Student: The target is a GAF domain-containing protein from Saccharopolyspora.

Target sequence: MWFDKTKEEIPQTMESMARAIHVERTLPNILARITSLAVELVPSCHYSGVLLVFEKEVVTAMASSTLVVETNHLQGQLKEGPCFDAAWEETSYRVVDMRTEKRWPHFIPGARQLGVGSMIGYQLYAEQDGIAALDLYSTQPYGFTSLCEQYGRILASHAAVALNCSSTEQIAELAR

Starting binder: MITLKEANELIKEENKKAAEKGLPAIPPFDAELLKNRKYIYIGENRYEVDPETGLLTPIEFIKL

The two are predicted to dock like this:
């Protein structure tokens, strides 16, 4: 799908995203739509997914590619990473350039070998039954501008609402 | 409160458990690596890093 930025503004893109997401009826389908929209609409976003920590284990609740599964697995094994930390720390983290990032010294080398150049993790959910983050990945350093970050935050807010409106059993089903 | 040395001993203990399950080891921290972290996670515990002293204060995890 092609978007011409000269024909759309952020409010119009927000409305489009909301309409596309609202059609979905189940939590997995909502998250699948959100990660798909991240790859389609966020410039330079090449992969997206949802990291979930459930019963003390990191699982991939949704993934646009196997790279997402691999980076979530790495973060879970290390107990370290932008998405892992964002989920636990009730915040978001942006890695502008994996080549110079110092905050996650055990994660970064592995992520670079997997081809990650930049990434953003957004907290989605932090309750007694689980914690979750939305992951955006670019293969390019400096892949995410401030506009990209705004689009990612809109998508994260939709995912957060979906998770917060879900039962513990629905959250548990994502961990299957 | 624990020191970096004590934290690395806890990491070492977690690595013994990981090895029994065939899982990879978590590398230790040194003082330079620790300066860039607000929190570190060892086992089921989160530790807040004091930026001035490098001392680590355990914080109760949200139960999951």

Tutor: Every structure and binding outcome here is computed, not measured.

Student: The first mutant combines R46Q and L64R. Binder Arg46 hydrogen-bonds to the backbone of target Trp88, while binder Leu64 rests against the target's Val53, Trp88, Gly130 and Ile131. What happens?

Tutor: The modelled interface deteriorates, and the binder has no reliable placement. Putting a charge on a hydrophobic patch may hurt, as may shortening the hydrogen-bond donor.

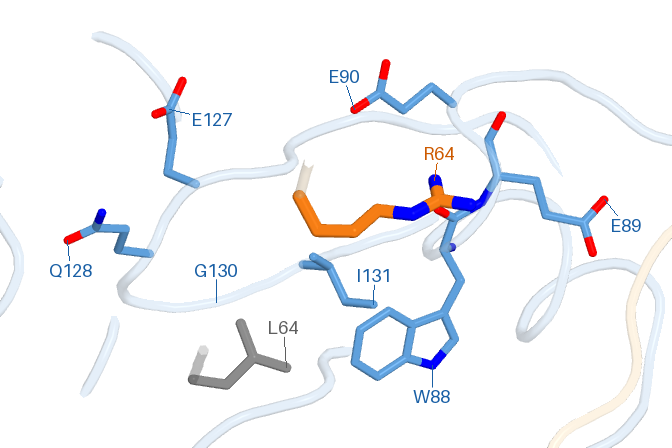
L64R beside target Trp88, Gly130 and Ile131, with the old side chain gray, the new one orange and target residues blue. In every panel, a dashed line is a polar contact in that particular model; the text counts only contacts that most of the models share.

Student: What about R37Y with Y41I? Binder Arg37 forms salt bridges with target Glu80 and Asp85, touches target Arg103 and hydrogen-bonds to its backbone. Binder Tyr41 lies against target Phe84 and Trp88 and hydrogen-bonds to target Glu89.

Tutor: This pair makes the modelled interface deteriorate, leaving the pose uncertain. Tyrosine cannot form salt bridges, and isoleucine has neither ring nor hydroxyl, so either could be responsible.

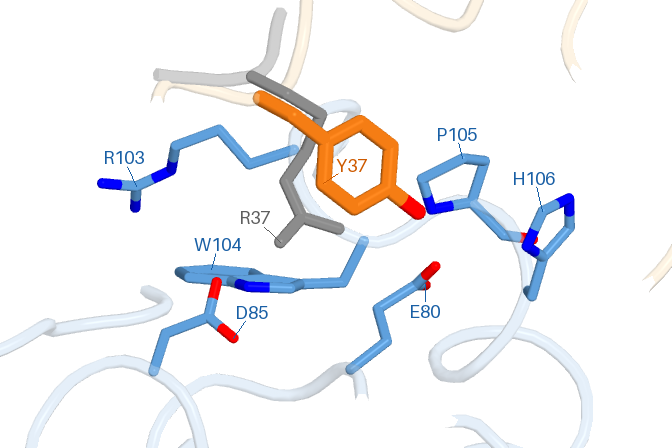
R37Y near target Glu80, Asp85 and Arg103.

Student: Next are L33Y and E44R. Binder Leu33 touches target Pro105, and binder Glu44 forms a salt bridge with target Lys56.

Tutor: The modelled interface deteriorates, with no dependable pose. Arginine facing lysine probably turns attraction into repulsion, though the bulkier tyrosine may contribute.

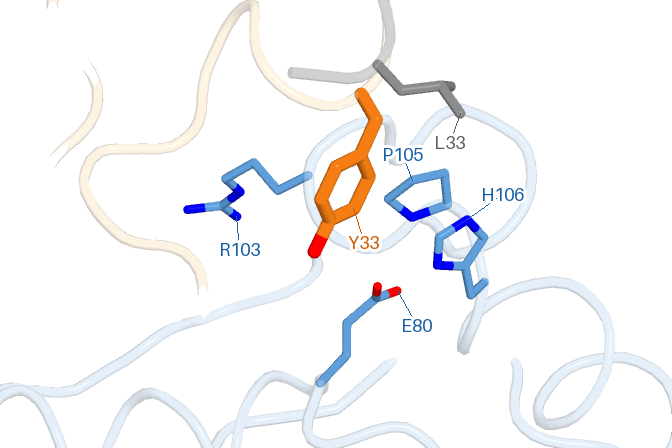
L33Y near target Pro105 and His106.

Student: And Y41A with F61H? Both original binder rings contact target Trp88, and Tyr41 also reaches target Phe84 and Glu89.

Tutor: Against the start, the modelled interface deteriorates. The binder's position is unresolved, perhaps because a tiny alanine and a more polar histidine cover the target's aromatic patch poorly.

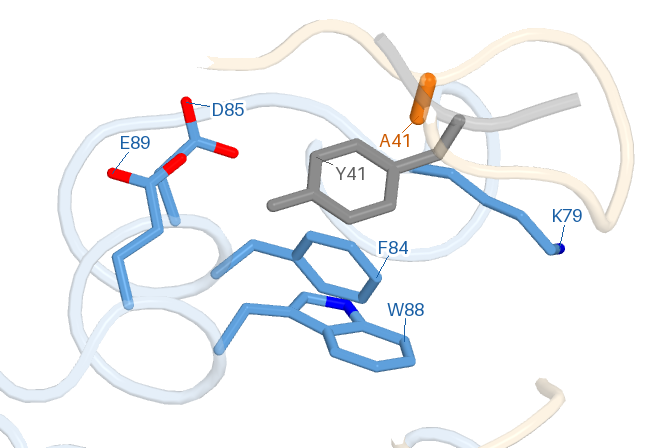
Y41A near target Phe84, Trp88 and Glu89.

Student: How do I62Y and K63Y fare? Binder Ile62 and Lys63 only graze target Glu127 and Gln128, with Ile62 also brushing target Trp88.

Tutor: The modelled interface is about the same, so the start remains the best design so far. Binder Tyr62 skims target Trp88 and binder Tyr63 meets target Lys56, while binder Asn36 loses contact with target Arg103. Gain and loss may cancel.

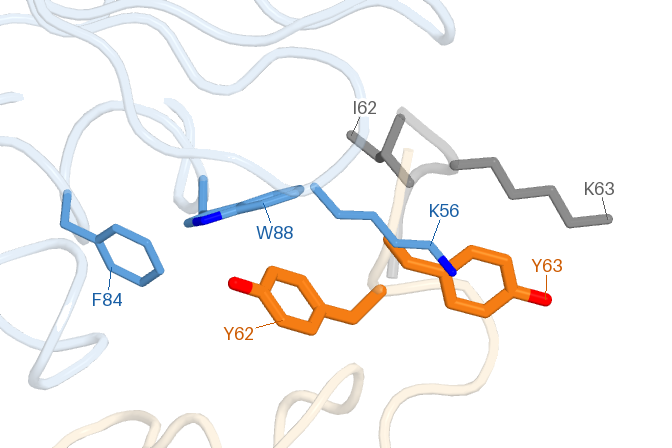
I62Y and K63Y with target Lys56, Phe84 and Trp88.

Student: What of N36Y with R37K? Binder Asn36 sits against target Lys102 and Arg103, and binder Arg37 pairs with target Glu80 and Asp85.

Tutor: Here the modelled interface deteriorates, and no convincing pose emerges. Lysine keeps the charge but lacks arginine's broad hydrogen-bonding group. That could matter, although this mutant cannot separate the changes.

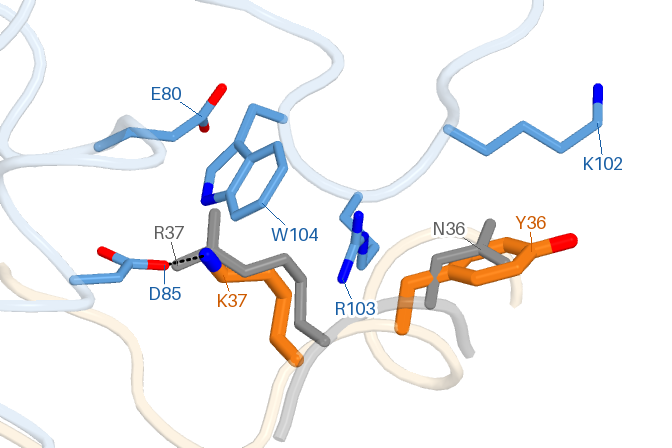
N36Y and R37K near target Glu80, Asp85, Lys102 and Arg103.

Student: Take L33F with R37E, which alters the binder's contact with target Pro105 and its salt bridges to target Glu80 and Asp85.

Tutor: The modelled interface deteriorates. The new contacts cannot be trusted, but those target carboxylates would plausibly repel a glutamate.

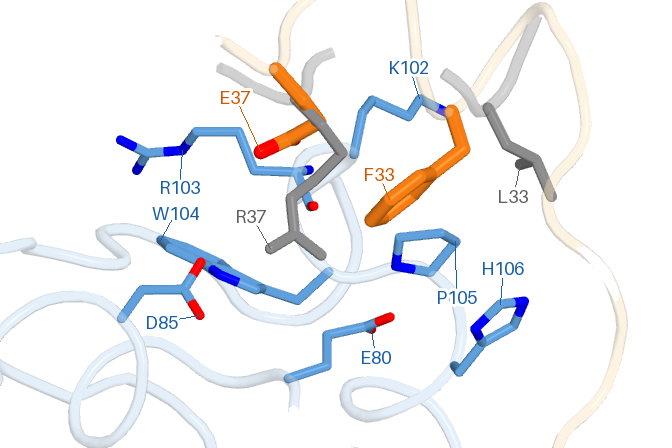
L33F and R37E near target Glu80, Asp85 and Pro105.

Student: Now P28L and L33Q. In a binder loop, Pro28 hydrogen-bonds through its backbone to target His106. Leu33, in the binder's second helix, leans on target Pro105.

Tutor: The modelled interface improves greatly, making this the best design so far. Binder Leu28 keeps the backbone bond, and binder Gln33 still meets target Pro105. Binder Asn36 and Arg37 stop packing against target Arg103, and Arg37 loses its salt bridge to target Glu80. These contacts do not explain the gain, and neither change earns the credit alone.

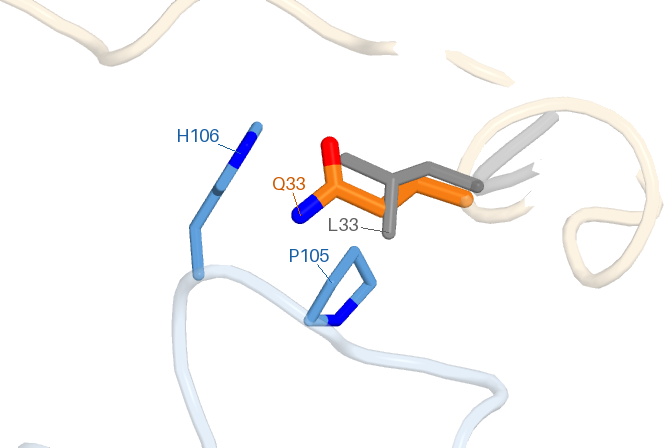
L33Q beside target Pro105 and His106.

Student: Building on that, what do Q33F and F61I do? Binder Gln33 touches target Pro105, while binder Phe61 now has no consistent partner.

Tutor: They make the modelled interface deteriorate sharply, with no reliable pose. A ring may fit poorly at binder position 33, though the other change clouds that inference.

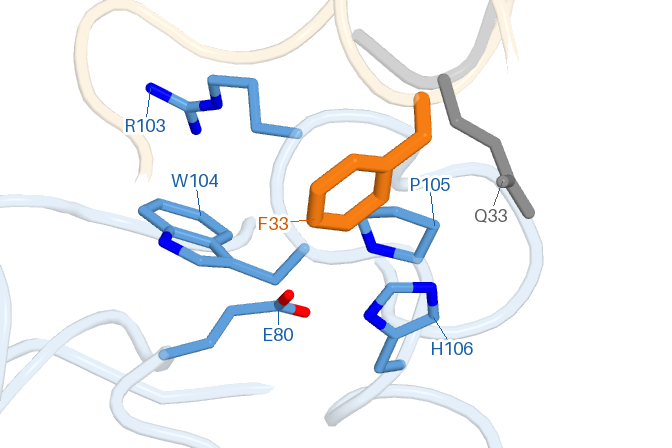
Q33F near target Pro105 and His106.

Student: What about P27Y and Y41D? Binder Pro27 rests on target His106. Binder Tyr41 contacts target Lys79, Phe84 and Trp88 and hydrogen-bonds to target Glu89.

Tutor: The modelled interface deteriorates greatly, and the binder cannot be placed with confidence. Aspartate removes the ring and would bring negative charge near target Glu89, a plausible cause. Losing proline's rigidity may add to it.

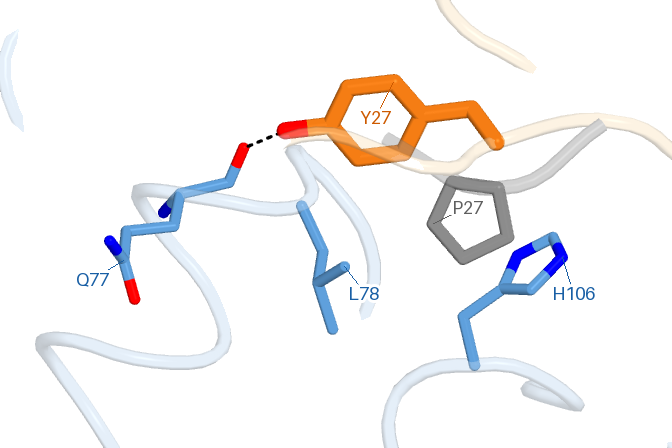
P27Y near target Gln77, Leu78 and His106.

Student: Next come F29Y and N36Y. Binder Phe29 touches target His106, and binder Asn36 touches target Lys102.

Tutor: The modelled interface improves, and both changes carry forward. Binder Tyr29 hydrogen-bonds to target Glu80 and lies against target Pro105 and His106. Binder Tyr36 spans target Lys102 and Arg103, and binder Tyr41 gains packing against target Glu89. The new hydroxyl at 29 and broader surface at 36 may both help.

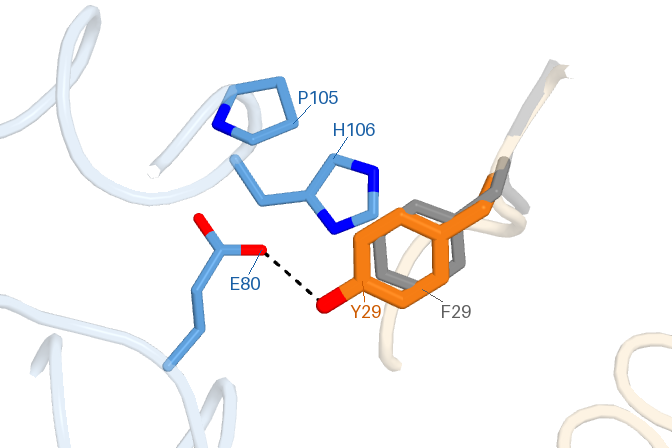
F29Y with target Glu80, Pro105 and His106.

Student: And R37A with I62L? Binder Arg37 now bonds to target Asp85 and the backbone of target Arg103. Binder Ile62 just brushes target Trp88 and Glu127.

Tutor: Overall, the modelled interface deteriorates. Binder Leu62 settles against target Trp88, but binder Ala37 scarcely reaches target Arg103. Binder Tyr36 loses that same partner, and binder Tyr41 loses target Glu89. The added packing apparently cannot make up for these losses.

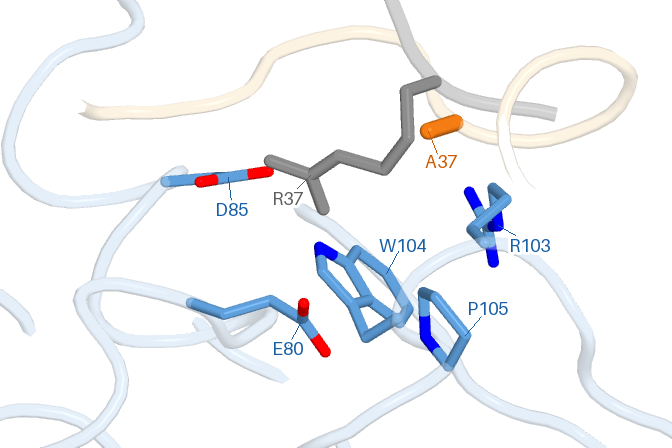
R37A near target Glu80, Asp85 and Arg103.

Student: How about P24Y and P27Q? These binder loop prolines touch target Gln77 and His106, respectively.

Tutor: The modelled interface deteriorates markedly. Both replacements keep the same partners, so the contacts offer no explanation. Perhaps the prolines help hold the loop in shape.

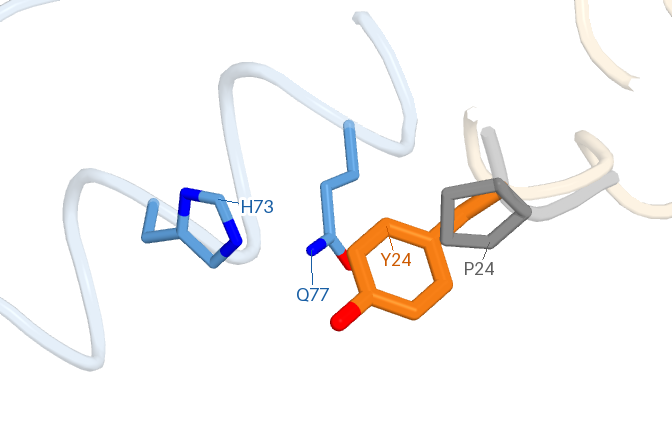
P24Y near target His73 and Gln77.

Student: Consider L28V with Y36N. Binder Leu28 makes the backbone bond to target His106, and binder Tyr36 covers target Lys102 and Arg103.

Tutor: The modelled interface holds roughly steady, and neither change is kept. Binder Val28 preserves the bond, while binder Asn36 reaches only target Lys102. This hints that Tyr29 matters more than Tyr36 in the binder's earlier gain.

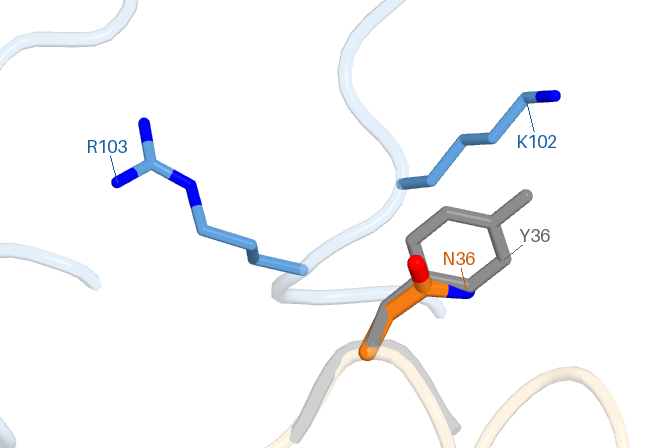
Y36N beside target Lys102 and Arg103.

Student: What if R37A accompanies E44L? Binder Arg37 bonds to target Asp85 and Arg103, and binder Glu44 pairs with target Lys56.

Tutor: Then the modelled interface deteriorates severely, leaving no trustworthy pose. Removing salt bridges at separate sites probably costs too much anchoring.

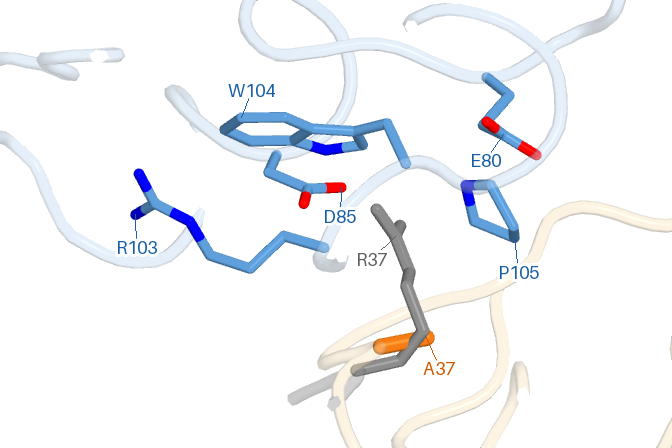
R37A with target Asp85, Arg103 and Trp104.

Student: Now L28P and F61Q. Binder Leu28 has its backbone bond to target His106, and binder Phe61 lightly touches target Trp88.

Tutor: The modelled interface improves, giving a new best design so far. The restored binder Pro28 keeps the bond, and binder Gln61 rests against target Trp88. That contact or a stiffer loop could explain it. Leucine at 28 appears dispensable, which points tentatively to L33Q for the earlier large gain.

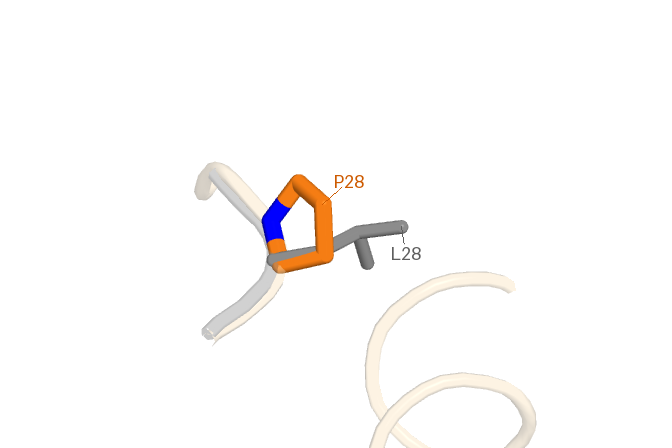
L28P in the binder, with no target residue near enough to be drawn.

Student: What about Q33F with Y41R? Binder Gln33 meets target Pro105, while binder Tyr41 lies against target Phe84, Trp88 and Glu89, hydrogen-bonding to that glutamate.

Tutor: The modelled interface deteriorates steeply, and the pose is uncertain. Arginine could in principle pair with target Glu89, but may replace the ring's packing poorly. Phenylalanine at 33 is also suspect.

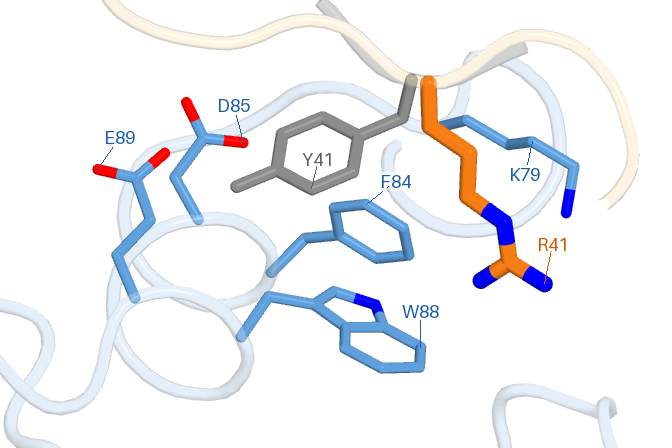
Y41R near target Phe84, Trp88 and Glu89.

Student: Which design is best overall?

Tutor: The one carrying F29Y, L33Q, N36Y and F61Q. Its modelled interface improves greatly on the start and is predicted with confidence.

Final binder: MITLKEANELIKEENKKAAEKGLPAIPPYDAEQLKYRKYIYIGENRYEVDPETGLLTPIEQIKL

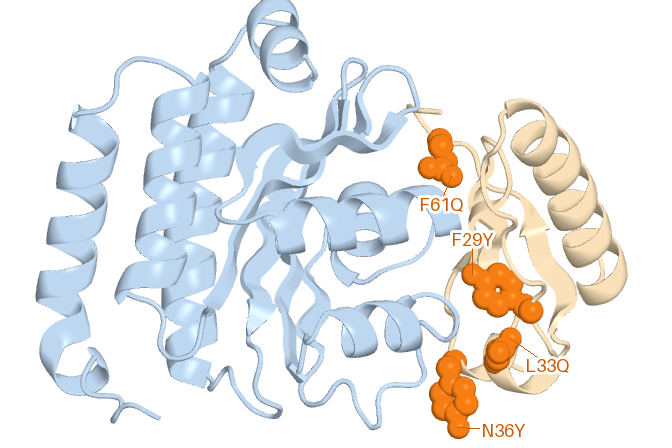
The final complex, with the target pale blue, the binder pale orange and side chains that differ from the start as orange spheres.

Student: So what does this target want from a binder?

Tutor: The predictions favor a tyrosine at binder position 41, combining packing on target Phe84 and Trp88 with a hydrogen bond to target Glu89. Binder Tyr29 plays a similar role at target Pro105, His106 and Glu80. They also favor complementary charges: binder Arg37 for target Asp85, and binder Glu44 for target Lys56.

Around these, the favored binder has Gln33 against target Pro105, prolines at 24, 27 and 28 along target Gln77 and His106, and its own Arg46, Gln61 and Leu64 around target Trp88. Binder position 36 seems to accept asparagine or tyrosine, and 62 and 63 look tolerant.

The predictions argue against replacing the binder's Arg37, Tyr41 or Glu44, putting an aromatic ring at 33, or removing the prolines at 24 and 27. Because every mutant pairs two changes, each single-position preference remains an inference.